Biochemist: How does a binder grip a site where greasy side chains lie among acidic ones? It has to cover the hydrocarbon without stranding charges away from water. Our target is a DUF4488 domain-containing protein from a Flavobacteriales bacterium, and the binder is a nanobody.

Target: MKRLIFFLTVSVIMTQCANTEKNKKIESFSGWWIYGQGEHIFKEEKSLNEFQIVFLEEENDIELLYLSITEMEYFPMECIMKGYIDNNILKVIDFEITYIQGCGQELE

Starting nanobody: QVQLQESGGGLVQAGGSLRLSCAGSGRTDSISNMAWFRQAPGKEREFVSSIFFENDYTVYRDSVKGRFTIARDNAANAVYLQMNSLKPEDTAVYYCAANLRGRLRLYWGQGTQVTVSS

Backbone model:
């Protein structure tokens, strides 16, 4: 998927490849945050693409924050990530949980 | 932004009970969830339990389910961990942690020692 998408974008936007960093406005991305064994992945709901996550703010105990919500590694956390995509990496400044399991309640 | 203070640790015999408290001050109206972690000597800090302030949903590590209960104070700026049927394996420093809405970090207390003698 990423190779096919990248191939198509290269053919259409060759003149804009050098300017991708100029499109860095903060957006919201709905999907799932998945962490395990030192790797942070975001699977975007709309595209189903997977991005590596880089956290732009303080990285103090991000893994423990994840576990305080999911209890275990690799459990997908449904959330909104705020940040931007650069070179197929999601750079994140903020997040919000959109679904908490248990009683079947979604955050209203 | 938020400061956390644990209390209630101590020495207890196996099979006994202990109640930890965590009081928050500062931006407590922004708390998304609070959690208990623990760290035994020579081991990594591990998750114990959490509670989400939006809907009071609780999560427990498997080894403490049925023995530990996390709950919020009615004043809504404190949580406690009721620990029953304690085992020597529960011996650790227990840390309270909080996440504030929209923040990619945890805020930590200083920890309280729990020692369970056999």
């Amino acid at each position: 998927m990423k190779r096919l998408i990248f191939f198509l974008t290269v053919s259409v936007i060759m003149t804009q490849c050098a300017n991708t960093e100029k499109n860095k406005k903060i957006e919201s991305f709905s999907g799932w945050w998945i962490y395990g064994q030192g790797e942070h992945i975001f699977k975007e709901e709309k595209s189903l693409n997977e991005f590596q996550i880089v956290f732009l703010e303080e990285e103090n105990d991000i893994e423990l924050l994840y576990l305080s919500i999911t209890e275990m590694e690799y459990f997908p956390m449904e959330c909104i990530m705020k940040g931007y995509i650069d070179n197929n990496i999601l750079k994140v400044i903020d997040f919000e949980i959109t679904y908490i399991q248990g009683c079947g309640q979604e955050l209203e | 932004q938020v400061q956390l203070q644990e209390s209630g640790g101590g020495l207890v015999q196996a099979g006994g009970s202990l109640r930890l408290s965590c009081a928050g001050s500062g931006r407590t109206d922004s708390i998304s969830n609070m959690a208990w972690f623990r760290q035994a000597p020579g081991k990594e800090r591990e998750f114990v339990s959490s509670i989400f302030f939006e809907n009071d949903y609780t999560v427990y590590r498997d080894s403490v389910k049925g023995r530990f209960t996390i709950a919020r104070d009615n004043a809504a700026n404190a949580v406690y961990l009721q620990m029953n049927s304690l085992k020597p394996e529960d011996t650790a420093v227990y840390y309270c942690a909080a996440n504030l809405r929209g923040r990619l970090r945890l805020y930590w207390g200083q920890g309280t020692q729990v020692t369970v003698s056999s």

Structural biologist: Every structure here, like every gain, loss or tie, is a computational estimate, with nothing measured. Numbering runs sequentially along each chain. Each step mutates the reference, the best nanobody so far.

Biochemist: First come p.Gly102Tyr and p.Arg105His in CDR3. The glycine grazes target Asp94 and Phe95, the arginine target Glu58 and Leu65. The effect on binding?

Structural biologist: Negative, and heavily so in the prediction. No reliable pose emerges, and I can't separate the two mutations.

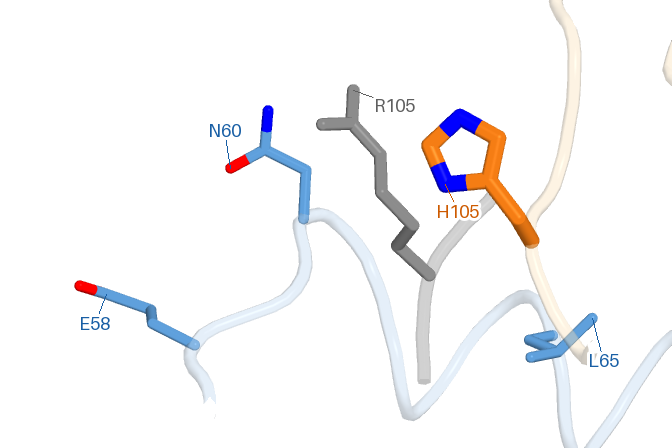
The p.Arg105His site near target Glu58, Asn60 and Leu65, with the old side chain gray, the new orange and target residues blue. The close-ups each come from a single predicted structure, whose polar contacts are dashed; the text follows the consensus of the predictions, so the two can differ.

Biochemist: CDR1's Asn33 hydrogen-bonds to target Ser68. Does p.Asn33Ser strengthen the hold?

Structural biologist: No, predicted binding weakens, and the placement is uncertain. Serine may be too short to keep that bond.

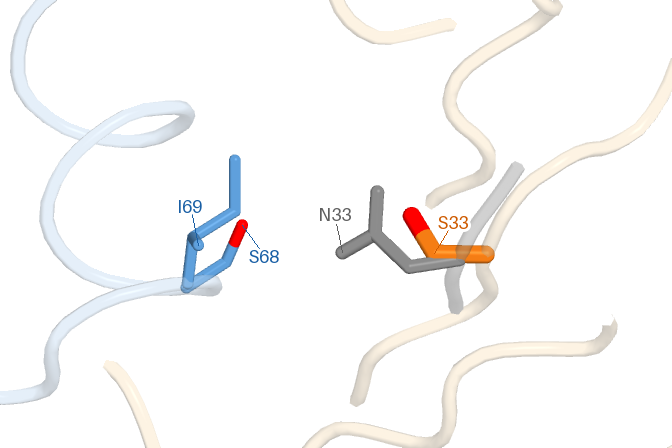
The p.Asn33Ser site with target Ser68 and Ile69.

Biochemist: Ser50 in CDR2 hydrogen-bonds to the backbone of target Ser68. Is p.Ser50Gln harmful or helpful?

Structural biologist: Very harmful, apparently: the model finds no convincing pose. Glutamine is probably too long for so close an approach.

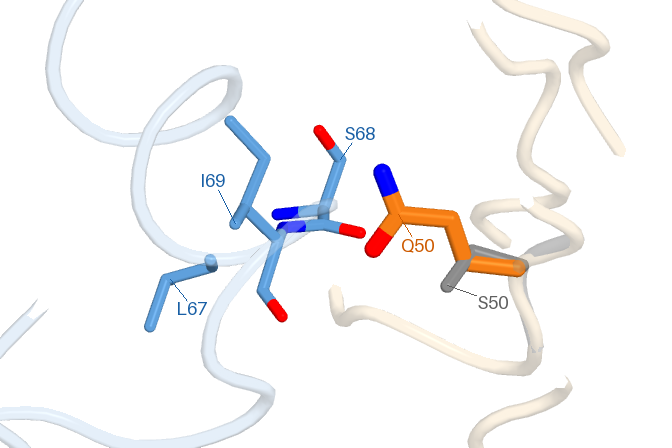
The p.Ser50Gln variant overlaid on the reference pose, near target Leu67, Ser68 and Ile69.

Biochemist: CDR2's Phe52 rests against target Ile69 and Ile100. Briefly, what is expected of p.Phe52Tyr?

Structural biologist: It's expected to diminish binding. Tyrosine keeps target Ile100 but trades Ile69 for Ile97. Its hydroxyl may sit poorly among these hydrocarbons.

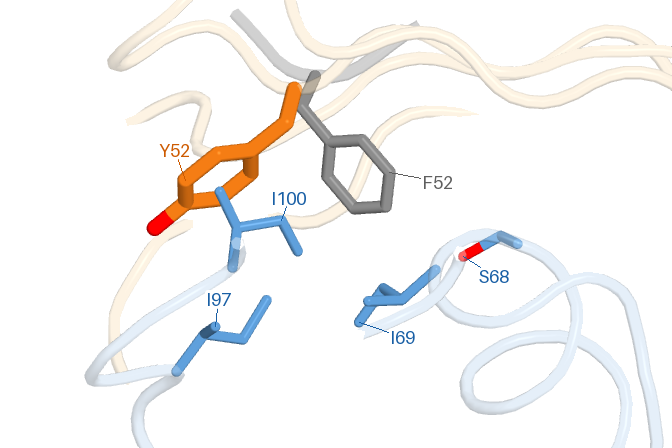
The p.Phe52Tyr site with target Ile69, Ile97 and Ile100.

Biochemist: What about p.Asn33Tyr with p.Arg105Ser, replacing the partner of target Ser68 and the light contact with target Glu58 and Leu65?

Structural biologist: Strongly negative in the model, with no dependable pose. Tyrosine could crowd the target helix, or the arginine could be missed.

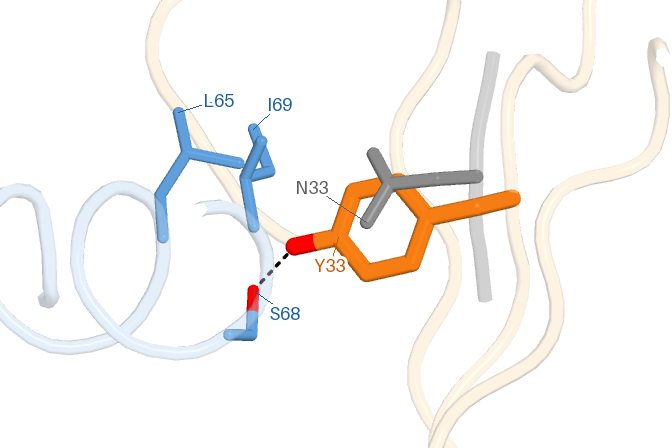
The p.Asn33Tyr site with target Leu65, Ser68 and Ile69.

Biochemist: Ser50 bonds to the target backbone, and CDR3's Asn99 lies against target Leu65. Do p.Ser50Thr and p.Asn99Tyr tighten the grip?

Structural biologist: No, computed binding gets much weaker and the pose is unresolved. Both add bulk, so either might obstruct the fit.

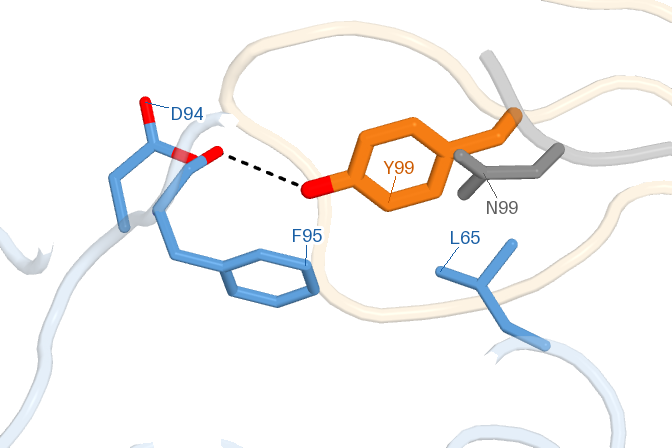
The p.Asn99Tyr site with target Leu65, Asp94 and Phe95.

Biochemist: Take p.Phe52Ile with p.Gly102Pro, where the ring meets target Ile69 and Ile100 and the glycine skims target Asp94 and Phe95. Harmful or helpful?

Structural biologist: Badly harmful, the prediction suggests, with no trustworthy pose. Losing the flat ring or stiffening CDR3 could be responsible.

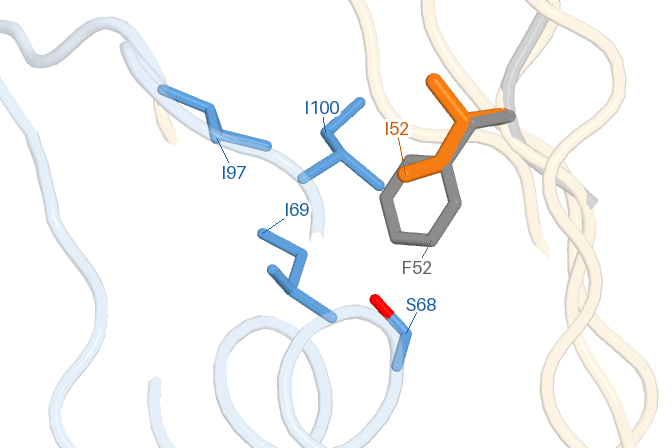
The p.Phe52Ile change overlaid on the reference pose, near target Ile69, Ile97 and Ile100.

Biochemist: Glu54 in CDR2 has no lasting target contact. Your short answer on p.Glu54Phe?

Structural biologist: Expected to diminish binding sharply. The complex can't be placed confidently, and the contacts don't explain why.

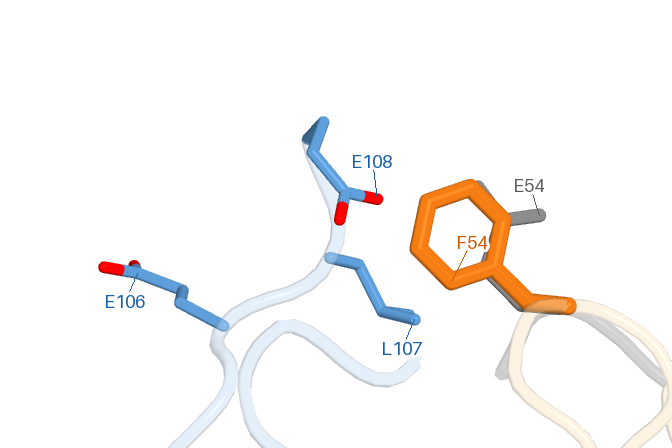
The p.Glu54Phe variant overlaid on the reference pose, near target Glu106, Leu107 and Glu108.

Biochemist: CDR3's Leu106 nestles against target Leu64 and Leu65. The effect of p.Leu106Ile?

Structural biologist: Very negative, as modelled, with no settled pose. Isoleucine branches closer to the backbone, so shape probably matters as well as greasiness. The starting design remains the reference.

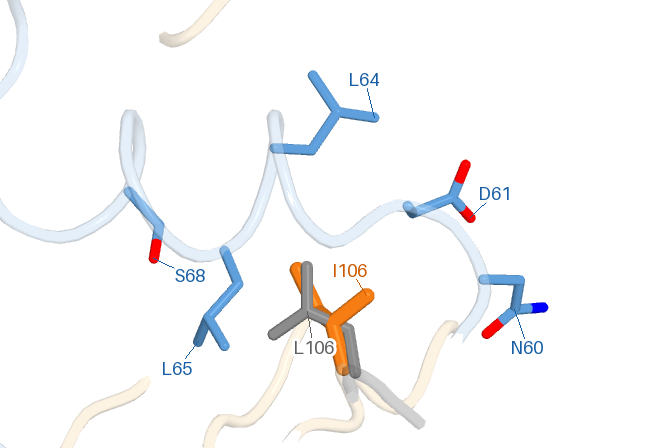
The p.Leu106Ile site with target Asp61, Leu64 and Leu65.

Biochemist: Asn99 touches target Leu65, while the binder's Gly102 just brushes target Asp94 and Phe95. Do p.Asn99His and p.Gly102Arg strengthen the hold?

Structural biologist: Yes, predicted binding is much stronger, and both enter the reference. His99 reaches target Phe95 as well as Leu65. Arg102 lies against target Asp94, plausibly a good charge match despite the target's nearby Lys82. The binder's Tyr57 also gains a hydrogen bond to the backbone of target Gln101. This step alone can't divide the credit.

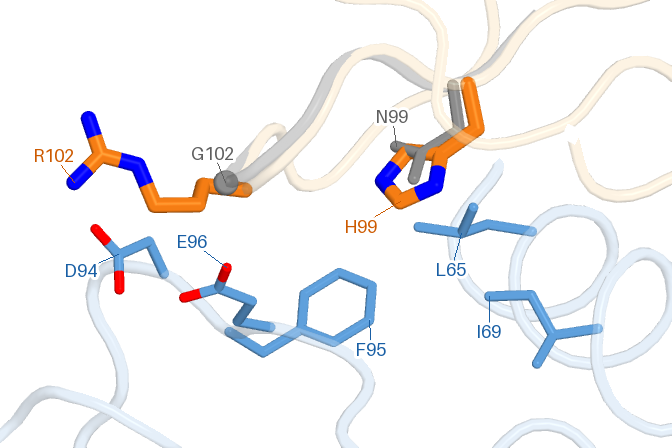
The p.Gly102Arg and p.Asn99His sites with target Leu65, Asp94, Phe95 and Glu96.

Biochemist: With His99 touching target Leu65 and Phe95, is the reversal p.His99Asn harmful or helpful?

Structural biologist: Apparently very harmful to modelled binding. Asparagine keeps only target Leu65. The binder also loses Tyr57's new bond and a contact between its Glu54 and target Leu107. So histidine matters in its own right, probably by spanning the target's helix and strand.

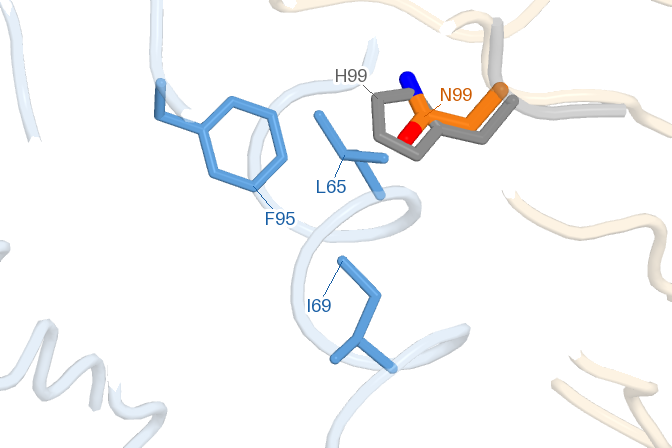
The p.His99Asn site with target Leu65, Ile69 and Phe95.

Biochemist: Asn33 still bonds to target Ser68. What is expected of p.Asn33His?

Structural biologist: Expected to enhance binding, so it joins the reference. Histidine keeps the bond and adds packing against target Ser68 and Ile69, although the binder's Glu54 loses target Leu107. A compact polar ring seems to offer reach that serine lacks, without tyrosine's bulk.

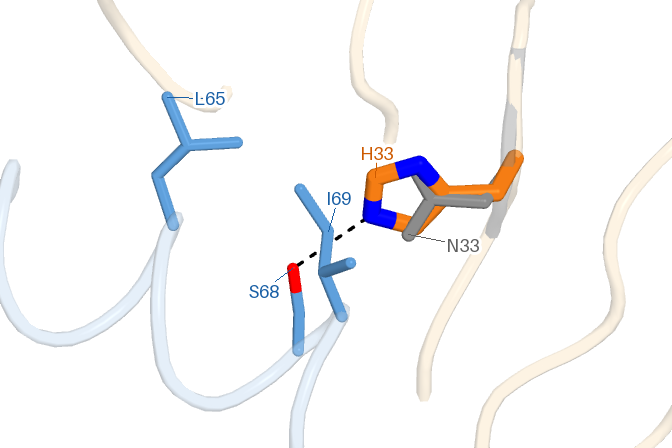
The p.Asn33His site with target Leu65, Ser68 and Ile69.

Biochemist: CDR2's Tyr57 covers target Ile100, Gln101 and Gly102. p.Tyr57Ile?

Structural biologist: Neutral, by the prediction, so tyrosine stays. Isoleucine touches target Ile100 and Gln105. In the framework, Asp62 gains a backbone hydrogen bond to target Glu71, while Val59 loses its contact there. The changes may roughly cancel.

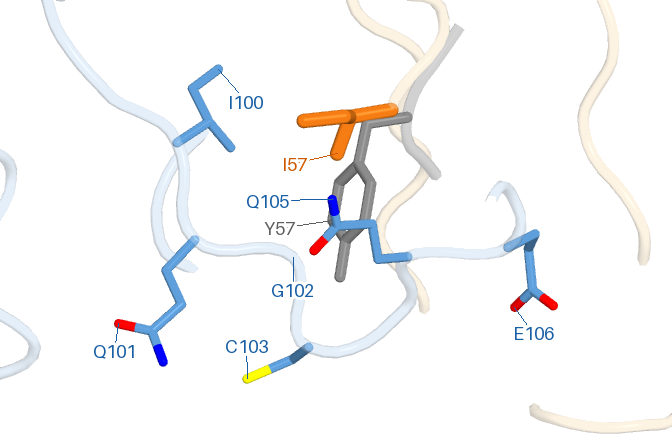
The p.Tyr57Ile site with target Ile100, Gln101, Gly102 and Gln105.

Biochemist: The reference's Arg102 packs and forms a salt bridge with target Asp94, close to target Lys82. Does p.Arg102Ser strengthen binding?

Structural biologist: No, it's predicted to weaken it. Serine hardly reaches target Asp94 and Phe95. The salt bridge was presumably worth more than any repulsion from the lysine.

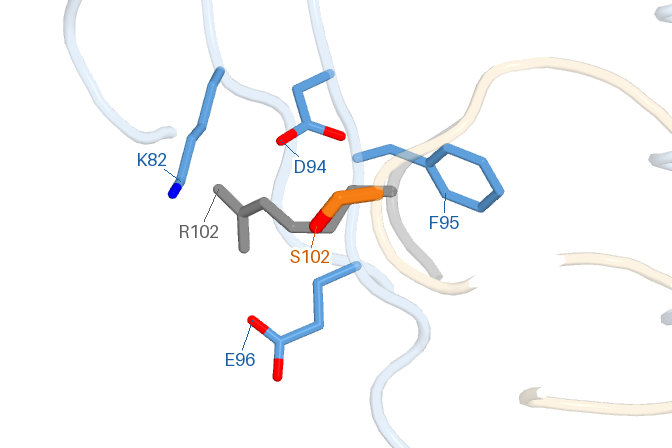
The p.Arg102Ser site with target Lys82, Asp94 and Phe95.

Biochemist: And p.Arg102Trp, replacing that same partner of target Asp94: harmful or helpful?

Structural biologist: Harmful, apparently, in the model. Yet tryptophan touches target Ile80, Lys82, Asp94, Phe95 and Glu96, with a hydrogen bond to Glu96 and a backbone one to Phe95. Broader contact seems not to replace positive charge on this acidic patch, so arginine stays.

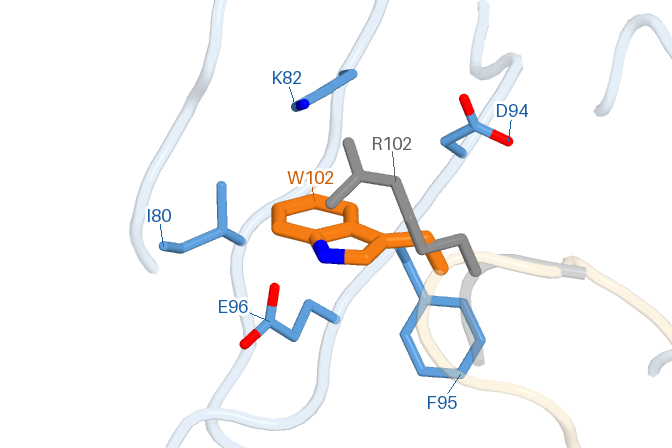
The p.Arg102Trp site with target Ile80, Lys82, Asp94, Phe95 and Glu96.

Biochemist: CDR3's Leu104 sits among target Phe55, Ile62, Ile93, Asp94 and Phe95, and Leu106 against target Leu64 and Leu65. What do you expect of p.Leu104Gly with p.Leu106Ile?

Structural biologist: Greatly diminished binding, and no credible pose is predicted. Glycine would leave a greasy pocket empty, but the isoleucine was already costly alone, so glycine's share is unknown.

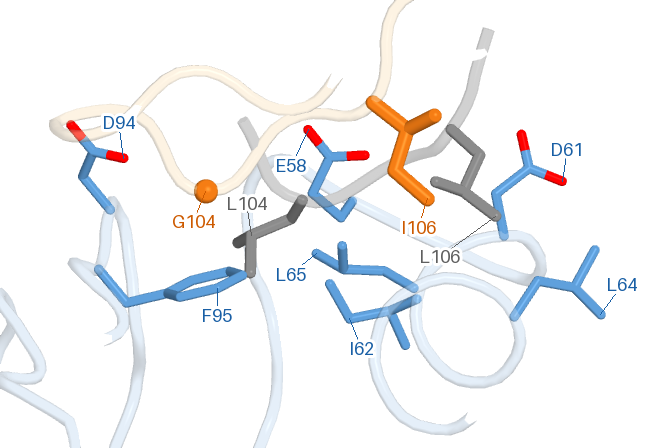
The p.Leu104Gly and p.Leu106Ile sites with target Ile62, Leu64, Leu65 and Phe95.

Biochemist: With Leu104 in that same pocket, what is the effect of p.Leu104Phe?

Structural biologist: Positive in the prediction, and it enters the reference. Phenylalanine keeps leucine's contacts and adds target Trp33, Met81 and Val92, probably filling the pocket more completely. Its backbone hydrogen-bonds to that of target Asn60, which the binder's Arg105 now touches too.

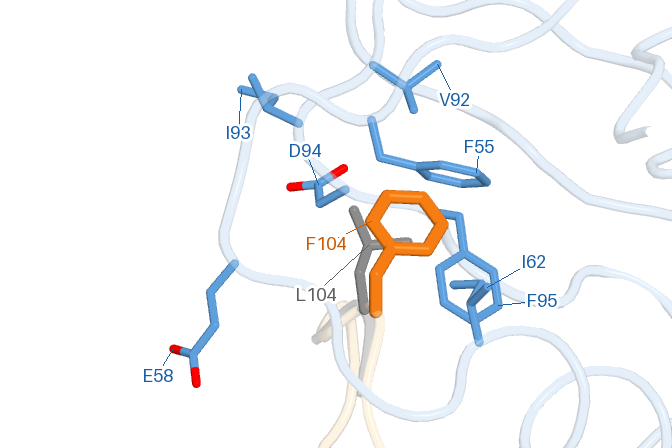
The p.Leu104Phe site with target Phe55, Ile62, Val92, Ile93 and Phe95.

Biochemist: Which design is best overall?

Structural biologist: The one combining p.Asn33His, p.Asn99His, p.Gly102Arg and p.Leu104Phe. It is predicted to bind far better than the start, with a confidently modelled interface.

Final nanobody: QVQLQESGGGLVQAGGSLRLSCAGSGRTDSISHMAWFRQAPGKEREFVSSIFFENDYTVYRDSVKGRFTIARDNAANAVYLQMNSLKPEDTAVYYCAAHLRRRFRLYWGQGTQVTVSS

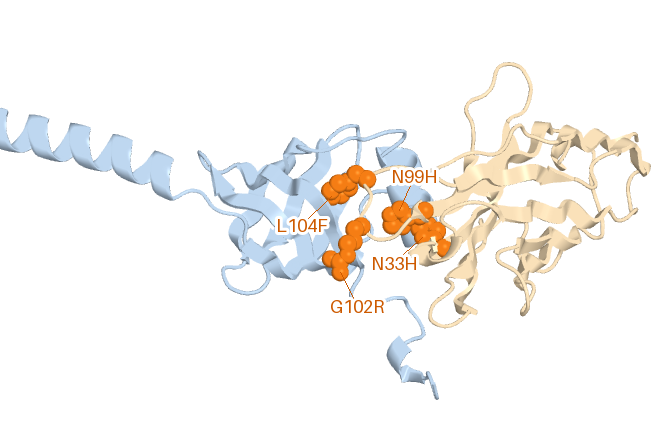
The whole final complex, with the target pale blue, the binder pale orange and the mutated side chains as orange spheres.

Biochemist: So what does this target want from a binder?

Structural biologist: The predictions favor a hydrophobic CDR3 anchor, with Phe104 filling the pocket and Leu106 against target Leu64 and Leu65. They favor compact polar rings at binder positions 33 and 99, bonding to target Ser68 and spanning target Leu65 and Phe95, respectively. The acidic rim suits positive charge: in the final model, Arg102 pairs with target Glu96 while touching Asp94, and Arg105 pairs with target Glu58.

In CDR2, they favor a small Ser50 against the target backbone and a plain aromatic Phe52 over the target's isoleucines, while position 57 accepts tyrosine or isoleucine. Framework Phe37, Phe47 and Trp108 also line the target helix, though no step tests them.

They argue against shortening position 33, lengthening 50, adding a hydroxyl at 52, putting phenylalanine at 54 or isoleucine at 106, and giving up the ring at 99 or the charge at 102.